Side-chain edits in a minibinder against a YybH family protein

The starting design is a 74-residue, three-helix minibinder modelled against a YybH family protein from Oligoflexus.

Target sequence: MDTEAIVPEFFKEHSSQAEAEIRALEYELAKAVREGDLRKIMSFYNNDVRAFDMMPPSEFINKSSYQKEAWEECFTDVFDFPVEFEQHDLRVHADGDVAYSHCLIHMKGMTIDGQLLEAWTRNTTGWQKIGGHWMIVHEHNSVPLDKENGVGLMSLAP

Starting binder: MTKLEKRLLDAYEAVKPKLSPSNQEVLKPVYEEALAELKEIDAMKGEEPHPDLVDQFFTMVGLKAMKAVEKNDQ

A model of the two together, with the target as the first chain:
């Protein structure tokens, strides 16, 4: 098949088709995040997504609340765009129609009121193939805590 | 030509002769779009892109190429 010629030139060694599909989606997601393209960002999420984010509440139970209370209120309404957003050490693990990925995220941006904010966070993302399309069904963003005082360490670079 | 532009060109030139003439025609616009996207990436920071971004980019291009060839073969 002609497609066999493409594989060695473009894909990581030992990458499955599902892993490649998710890496390509991660590329598009990161690009949408850098541009502040809220509609595109939210297109990756399943309507019933469950998310653990760094700020209250303890859990977002659907796409619309995660969009409004996290993506809008803590990101797209806060920053001037573009921002820097890089996924470091991205690992993807897939079996059948289920997958998860994790990486360290470097984010840096100027707020609308002139502050430069920079952070390193940990992301774990759960994916499910639904109707032939990989969708985010779970996302977890975290930072480590200082063991002495319990304060979140937003700037701990790897 | 940047290092990444050369890598993209080399990948395209390695694949092209292994395809049917019809699929070579299909591959060309995929390469041209990928090159334009790569120039946007290079313009973004003025420094070498992170290896994970590069891996994701090439994966995205490879999938587009495979889908275009599969569609053309149908």
């Amino acid at each position: 098949m002609d497609t066999e010629a493409i594989v060695p030139e473009f894909f990581k060694e030992h990458s499955s088709q599902a892993e490649a599909e998710i890496r390509a989606l991660e590329y598009e997601l990161a690009k949408a995040v850098r541009e502040g393209d809220l509609r595109k960002i939210m297109s990756f999420y399943n309507n019933d997504v469950r998310a653990f984010d760094m700020m209250p509440p303890s859990e977002f139970i659907n796409k619309s609340s995660y969009q409004k209370e996290a993506w809008e209120e803590c990101f797209t309404d806060v920053f001037d765009f573009p921002v820097e957003f890089e996924q470091h050490d991205l690992r993807v693990h897939a079996d059948g129609d289920v997958a998860y990925s994790h990486c360290l995220i470097h984010m840096k941006g100027m707020t609308i009121d002139g502050q430069l904010l920079e952070a390193w966070t940990r992301n774990t993302t759960g994916w499910q193939k639904i109707g032939g399309h990989w969708m985010i069904v779970h996302e977890h963003n975290s930072v480590p805590l200082d063991k002495e005082n319990g304060v979140g360490l937003m700037s701990l670079a790897p | 030509m940047t290092k990444l532009e050369k890598r993209l060109l080399d990948a395209y030139e390695a694949v092209k002769p292994k395809l049917s003439p019809s699929n070579q025609e299909v591959l060309k616009p995929v390469y041209e779009e990928a090159l334009a996207e790569l120039k946007e990436i290079d313009a973004m920071k003025g420094e070498e892109p992170h290896p994970d971004l590069v891996d994701q980019f090439f994966t995205m291009v490879g999938l587009k190429a495979m889908k275009a060839v599969e569609k053309n073969d149908q």

Binder helices 1 and 3 flank the target's N-terminal stretch around Ile6, Phe10 and Phe11. Helix 3 also follows the target helix bearing Ala20, Ala24 and Tyr27, while helix 2 and the next loop reach the target strand from Glu84 to His88. All structures and effects described here are unverified computational predictions. Each trial edits the baseline, the best binder so far.

In trial 1, with I41M+H50P+G62F, affinity will probably fall sharply. No reliable bound arrangement emerges. Proline removes the binder loop's hydrogen bond to target His88, and phenylalanine may crowd target Ile6, Phe10 and Phe11, which Gly62 only grazes. The edits cannot be judged separately.

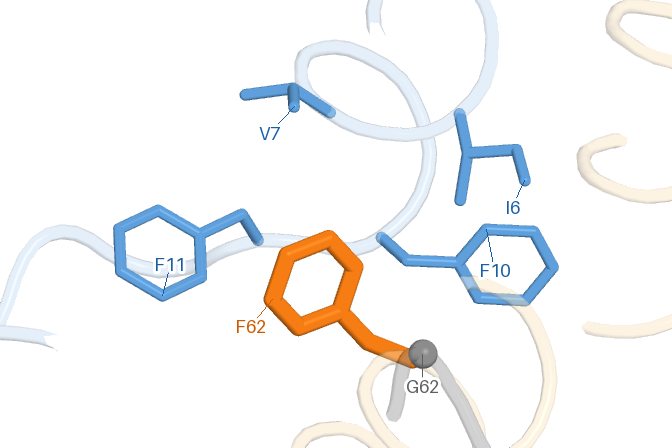
G62F beside target Ile6, Phe10 and Phe11, with the old side chain gray, the new one orange and target residues blue. Only one of the repeated predictions is pictured each time, with dashes for its possible hydrogen bonds; the text follows the consensus of the predictions, so the two can differ.

Trial 2, L63F, seems to hurt predicted binding. In helix 3, leucine rests against target Phe11, Ala20 and Glu21, whereas the ring meets Glu21 and Ala24. Losing the nonpolar contact with Phe11 may be the cost.

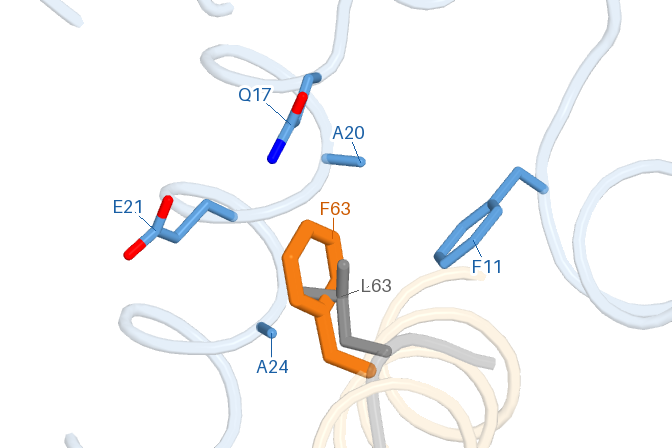
L63F with target Phe11, Ala20, Glu21 and Ala24.

The K45F+M60Y mutant of trial 3 should bind more avidly than the baseline. Position 45, in helix 2, trades a salt bridge with target Glu84 for ring contacts with Arg34 and Glu86. Binder Tyr60 keeps methionine's hold on target Ala24 and Tyr27 and adds Glu28. Broader coverage plausibly outweighs lost salt bridges, including that from binder Glu37 to target Lys31, though neither edit is isolated. Both carry forward.

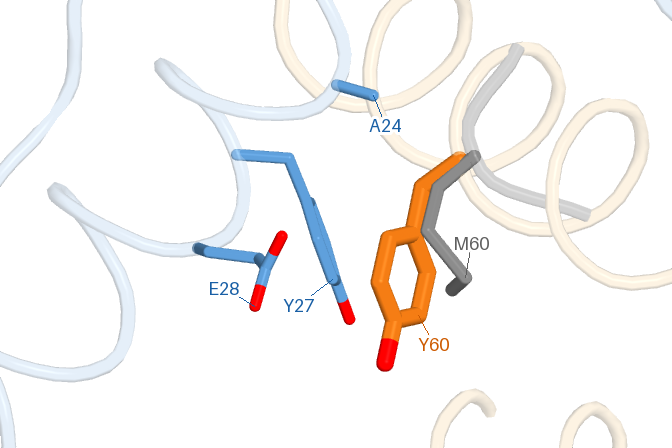
M60Y with target Ala24, Tyr27 and Glu28.

For the V15A variant of trial 4, predicted binding strength persists. The shorter helix 1 side chain leaves target Ala5 and Ile6 but still reaches Glu9, which gains a salt bridge from binder Lys18. These changes may offset each other. The baseline keeps valine.

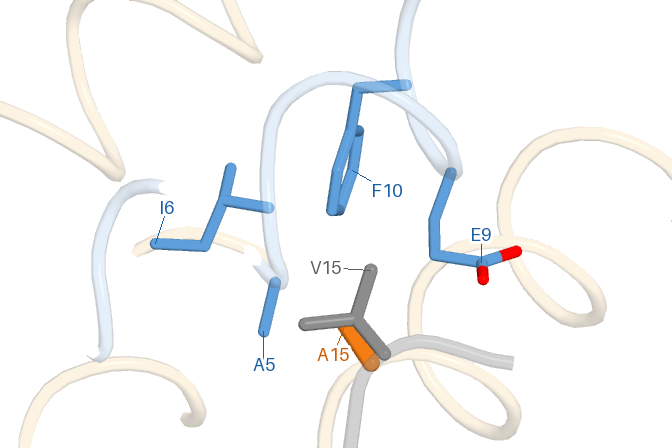
V15A with target Ala5, Ile6 and Glu9.

With L53I in trial 5, affinity will probably decrease. This helix 3 residue shifts from target Tyr27 to Glu86, and neighbouring binder Asp52 loses its hydrogen bond to the backbone of target Leu90. Shape appears to matter, since isoleucine is similarly hydrophobic but branches nearer the backbone.

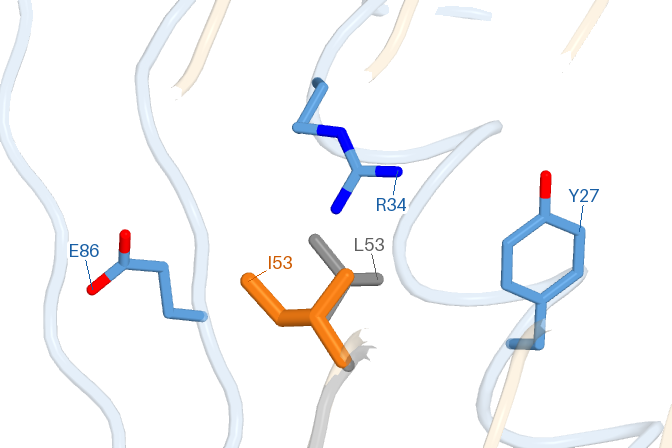
L53I with target Tyr27, Arg34 and Glu86.

Trial 6, S20K, looks neutral for predicted binding. This binder loop residue hydrogen-bonds to target Asp2 through its backbone, which lysine does as well as serine. The added positive charge brings no evident benefit, and serine stays.

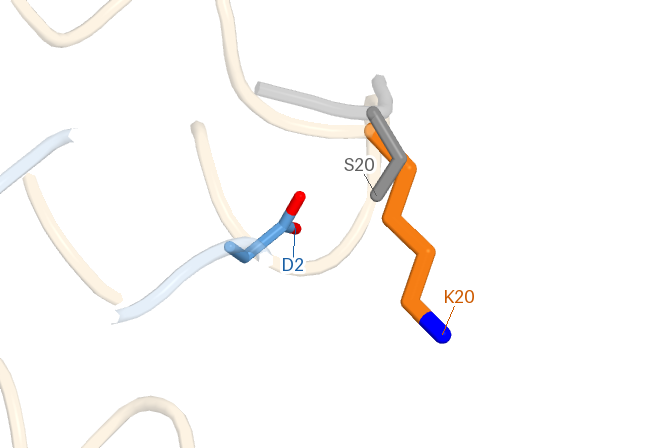
S20K with target Asp2.

The A11P+F45L+F57W mutant of trial 7 should bind far less avidly than the baseline. The model cannot place it with confidence. Proline may distort helix 1 where alanine meets target Phe10, leucine offers less surface to target Arg34 and Glu86, and tryptophan adds bulk beside target Tyr27. Any of these could contribute.

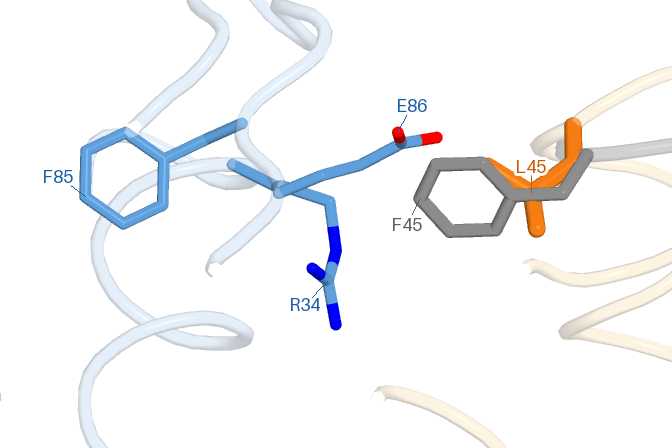
F45L with target Arg34, Phe85 and Glu86.

For the G62R variant of trial 8, computed binding strength shrinks. Arginine reaches target Val7, but binder Asp55 and Phe58 lose contact with target Lys12 and Phe10, respectively, and the bond from binder Asp52 to the target Leu90 backbone disappears. A long side chain in place of glycine probably nudges helix 3 out of position.

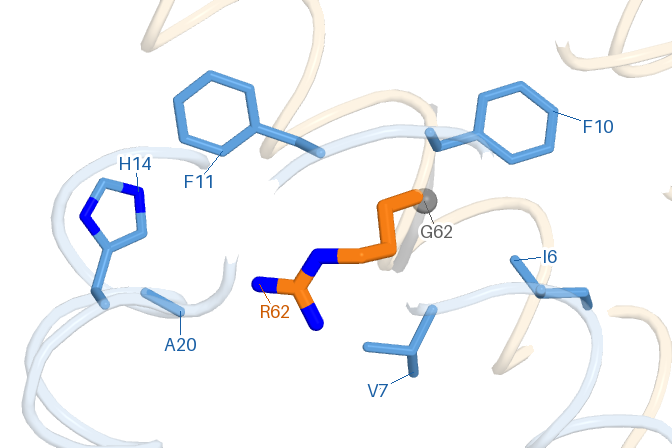
G62R with target Ile6, Val7, Phe10 and Phe11.

With F58L in trial 9, affinity will probably stay put. Leucine lies against target Phe10 just as phenylalanine does, suggesting that this helix 3 position needs no aromatic ring. The baseline is unchanged.

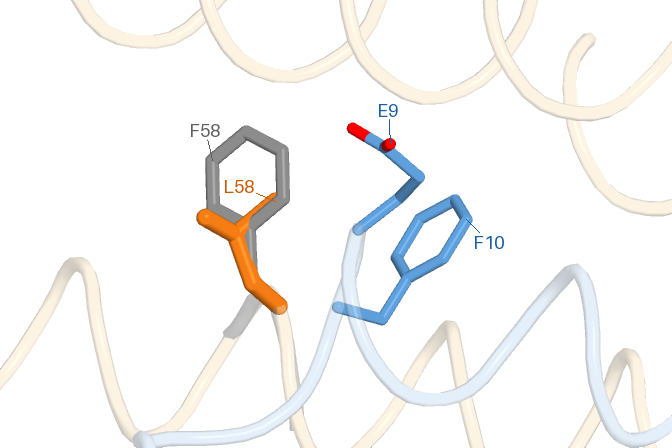
F58L with target Glu9 and Phe10.

Trial 10, H50N, seems to help predicted binding. In the baseline, this loop histidine leans on target Glu86 and His88 without hydrogen-bonding to either. Asparagine keeps the His88 contact and forms a hydrogen bond to Glu86, so its compact amide likely suits the polar strand better. Asn50 joins the baseline.

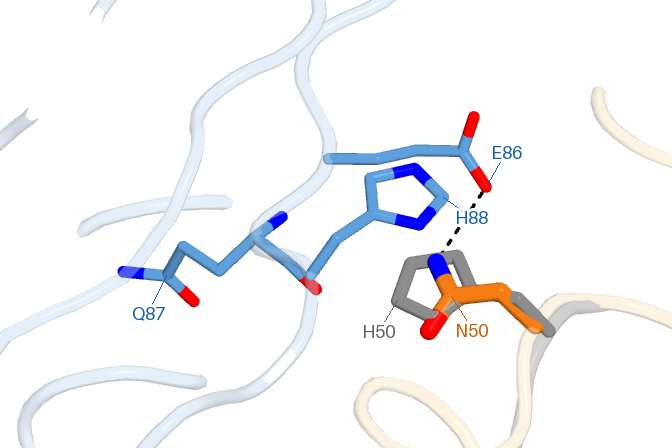
H50N with target Glu86, Gln87 and His88.

The V15A+N50T+G62Q mutant of trial 11 should bind much less avidly than the baseline. Threonine only skims the target strand, forfeiting the Glu86 hydrogen bond. Glutamine meets target Phe10 and bonds to the Phe11 backbone, while binder Gln56 loses contact with target Arg23 and Glu26. Because V15A alone was neutral earlier, the other edits are likelier causes.

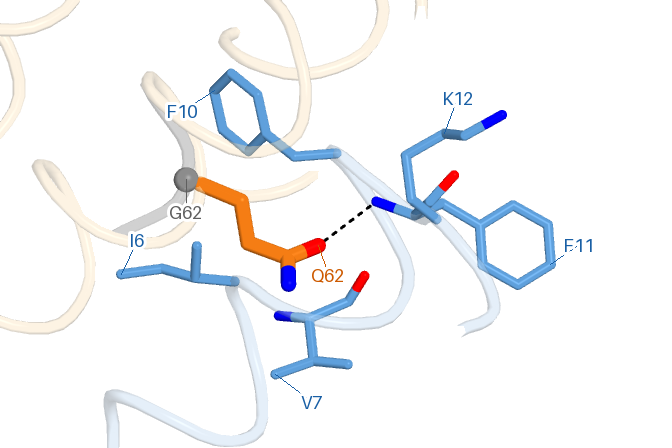
G62Q with target Ile6, Phe10 and Phe11.

For the Q56W variant of trial 12, predicted binding strength shrinks greatly. Glutamine, in helix 3, hydrogen-bonds to target Gln87 and the Tyr27 backbone. Tryptophan still touches both residues but makes neither bond, and binder Asn50 loses its hold on target Glu86 and His88. Bulk seems a poor substitute for the amide here.

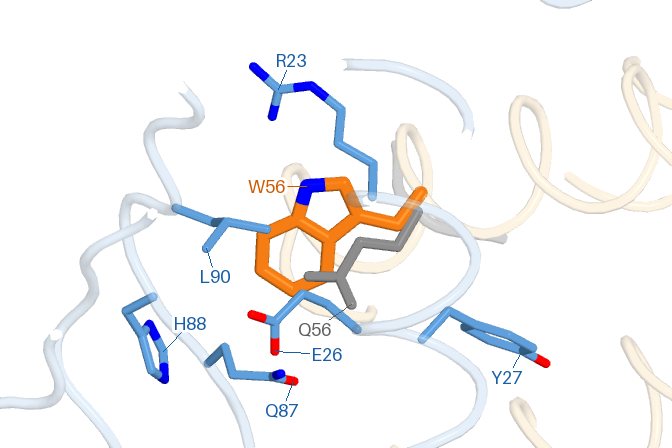
Q56W with target Arg23, Tyr27, Gln87 and Leu90.

With L8G+L19Y in trial 13, affinity will probably drop steeply. Glycine removes a faint contact with target Phe10 and may destabilize helix 1. Loop position 19 moves from target Asp2 to Ile6, while binder Ala14 and Val15 lose contacts with the target's first helix. Either edit could be loosening this end of the interface.

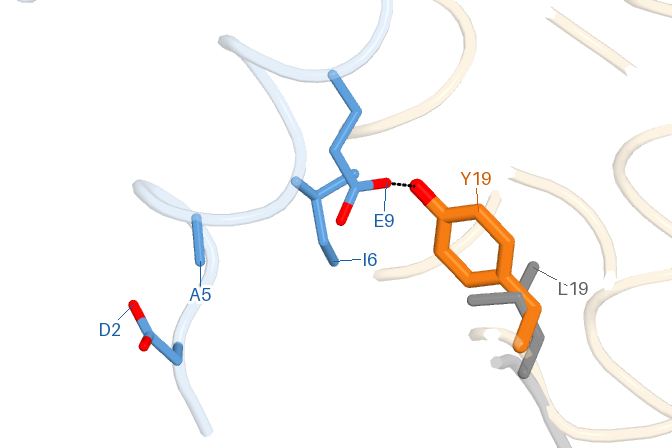
L19Y with target Asp2, Ala5, Ile6 and Glu9.

Trial 14, E40D+L53Y+L63E, seems to hurt predicted binding severely. No dependable complex results, so explanations are tentative. Binder Asp40 retains a negative charge at a position near target Glu35, and Tyr53 enlarges the side chain facing target Tyr27. Binder Glu63 brings an acid to a site bordered by the target's nonpolar Phe11 and acidic Glu21.

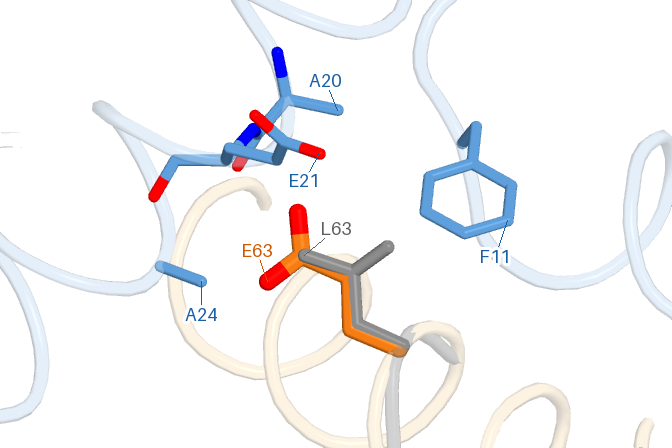
L63E, laid onto the baseline's pose, with target Phe11, Ala20, Glu21 and Ala24.

The Y60F+L63F mutant of trial 15 should bind about as well as the baseline. Binder Phe60 keeps target Tyr27 and Glu28 but gives up Ala24. Binder Phe63 covers Ala24 and, unlike in trial 2, retains target Phe11 and Ala20. That may explain why it is tolerated here, suggesting that its fit depends on its surroundings. Neither edit is kept.

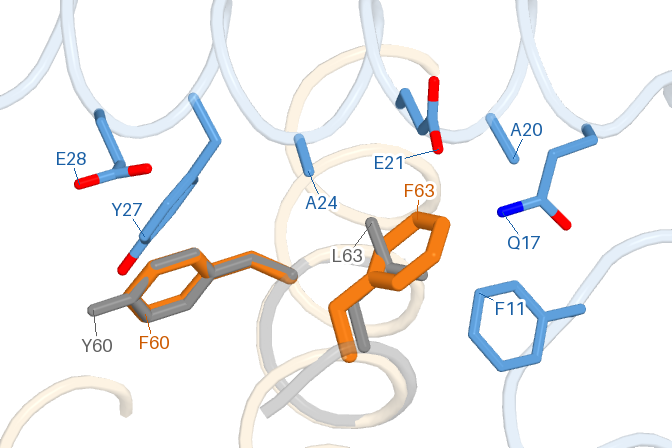
Y60F+L63F with target Phe11, Ala20, Ala24, Tyr27 and Glu28.

For the L53E variant of trial 16, computed binding strength shrinks substantially. Glutamate forms a salt bridge with target Arg34, but leaves Tyr27 and sits near the like-charged Glu86, which loses its hydrogen bond from binder Asn50. As with isoleucine, leaving Tyr27 appears costly, and repulsion probably adds to the penalty.

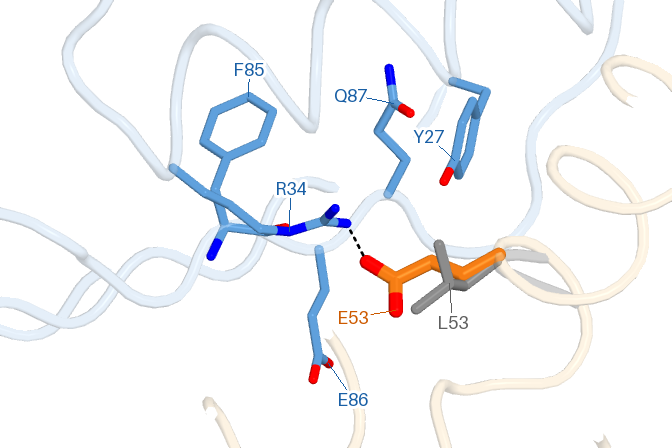
L53E with target Tyr27, Arg34 and Glu86.

With E37D+D42I+K67R in trial 17, affinity will probably increase. In helix 2, the shorter Asp37 gives up a hydrogen bond to target Tyr27 and only brushes Lys31, while position 42 has no consistent target contact before or after. In helix 3, Arg67 just reaches target Glu21. These contacts do not explain the gain, and no single edit can be credited. All three are kept.

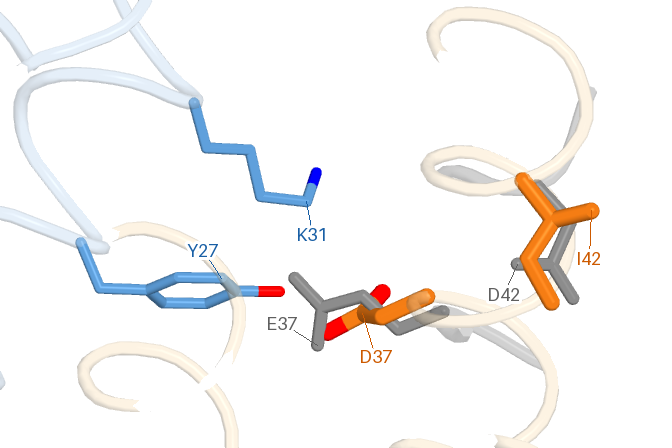
E37D+D42I with target Tyr27 and Lys31.

The best design overall carries E37D+D42I+K45F+H50N+M60Y+K67R. It is predicted to bind far better than the starting design, with a confidently modelled interface.

Final binder: MTKLEKRLLDAYEAVKPKLSPSNQEVLKPVYEEALADLKEIIAMFGEEPNPDLVDQFFTYVGLKAMRAVEKNDQ

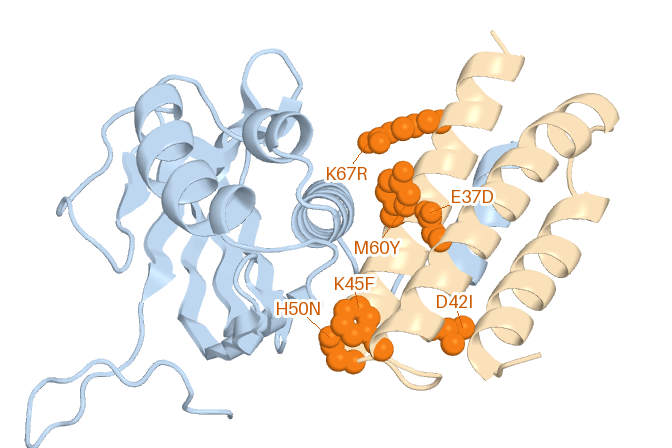
The final complex, with the target pale blue, the binder pale orange and side chains that differ from the start as orange spheres.

Against this target, the predictions favor a nonpolar face on binder helix 3, supported by short polar side chains. Leu53, Phe57 and an aromatic residue at 60 surround target Tyr27. Position 58, as phenylalanine or leucine, meets target Phe10, while Leu63 and Met66 cover target Phe11. Phe45, favored together with Tyr60, lies across target Arg34, Glu84 and Glu86. The polar anchors are binder Asn50 to target Glu86, Asp52 to the target backbone at Asp89 and Leu90, and Gln56 to the target Tyr27 backbone. Binder positions 15 and 20 tolerate the substitutions tried.

The predictions argue against replacing binder Gly62 with a large residue, exchanging Gln56 for a bulky ring, or putting isoleucine or an acid at position 53. Prolines, a glycine in helix 1 and an acid at 63 also warrant caution, although they appear only in combinations. A new salt bridge or hydrogen bond is not expected to help when it displaces the contacts that seat helix 3.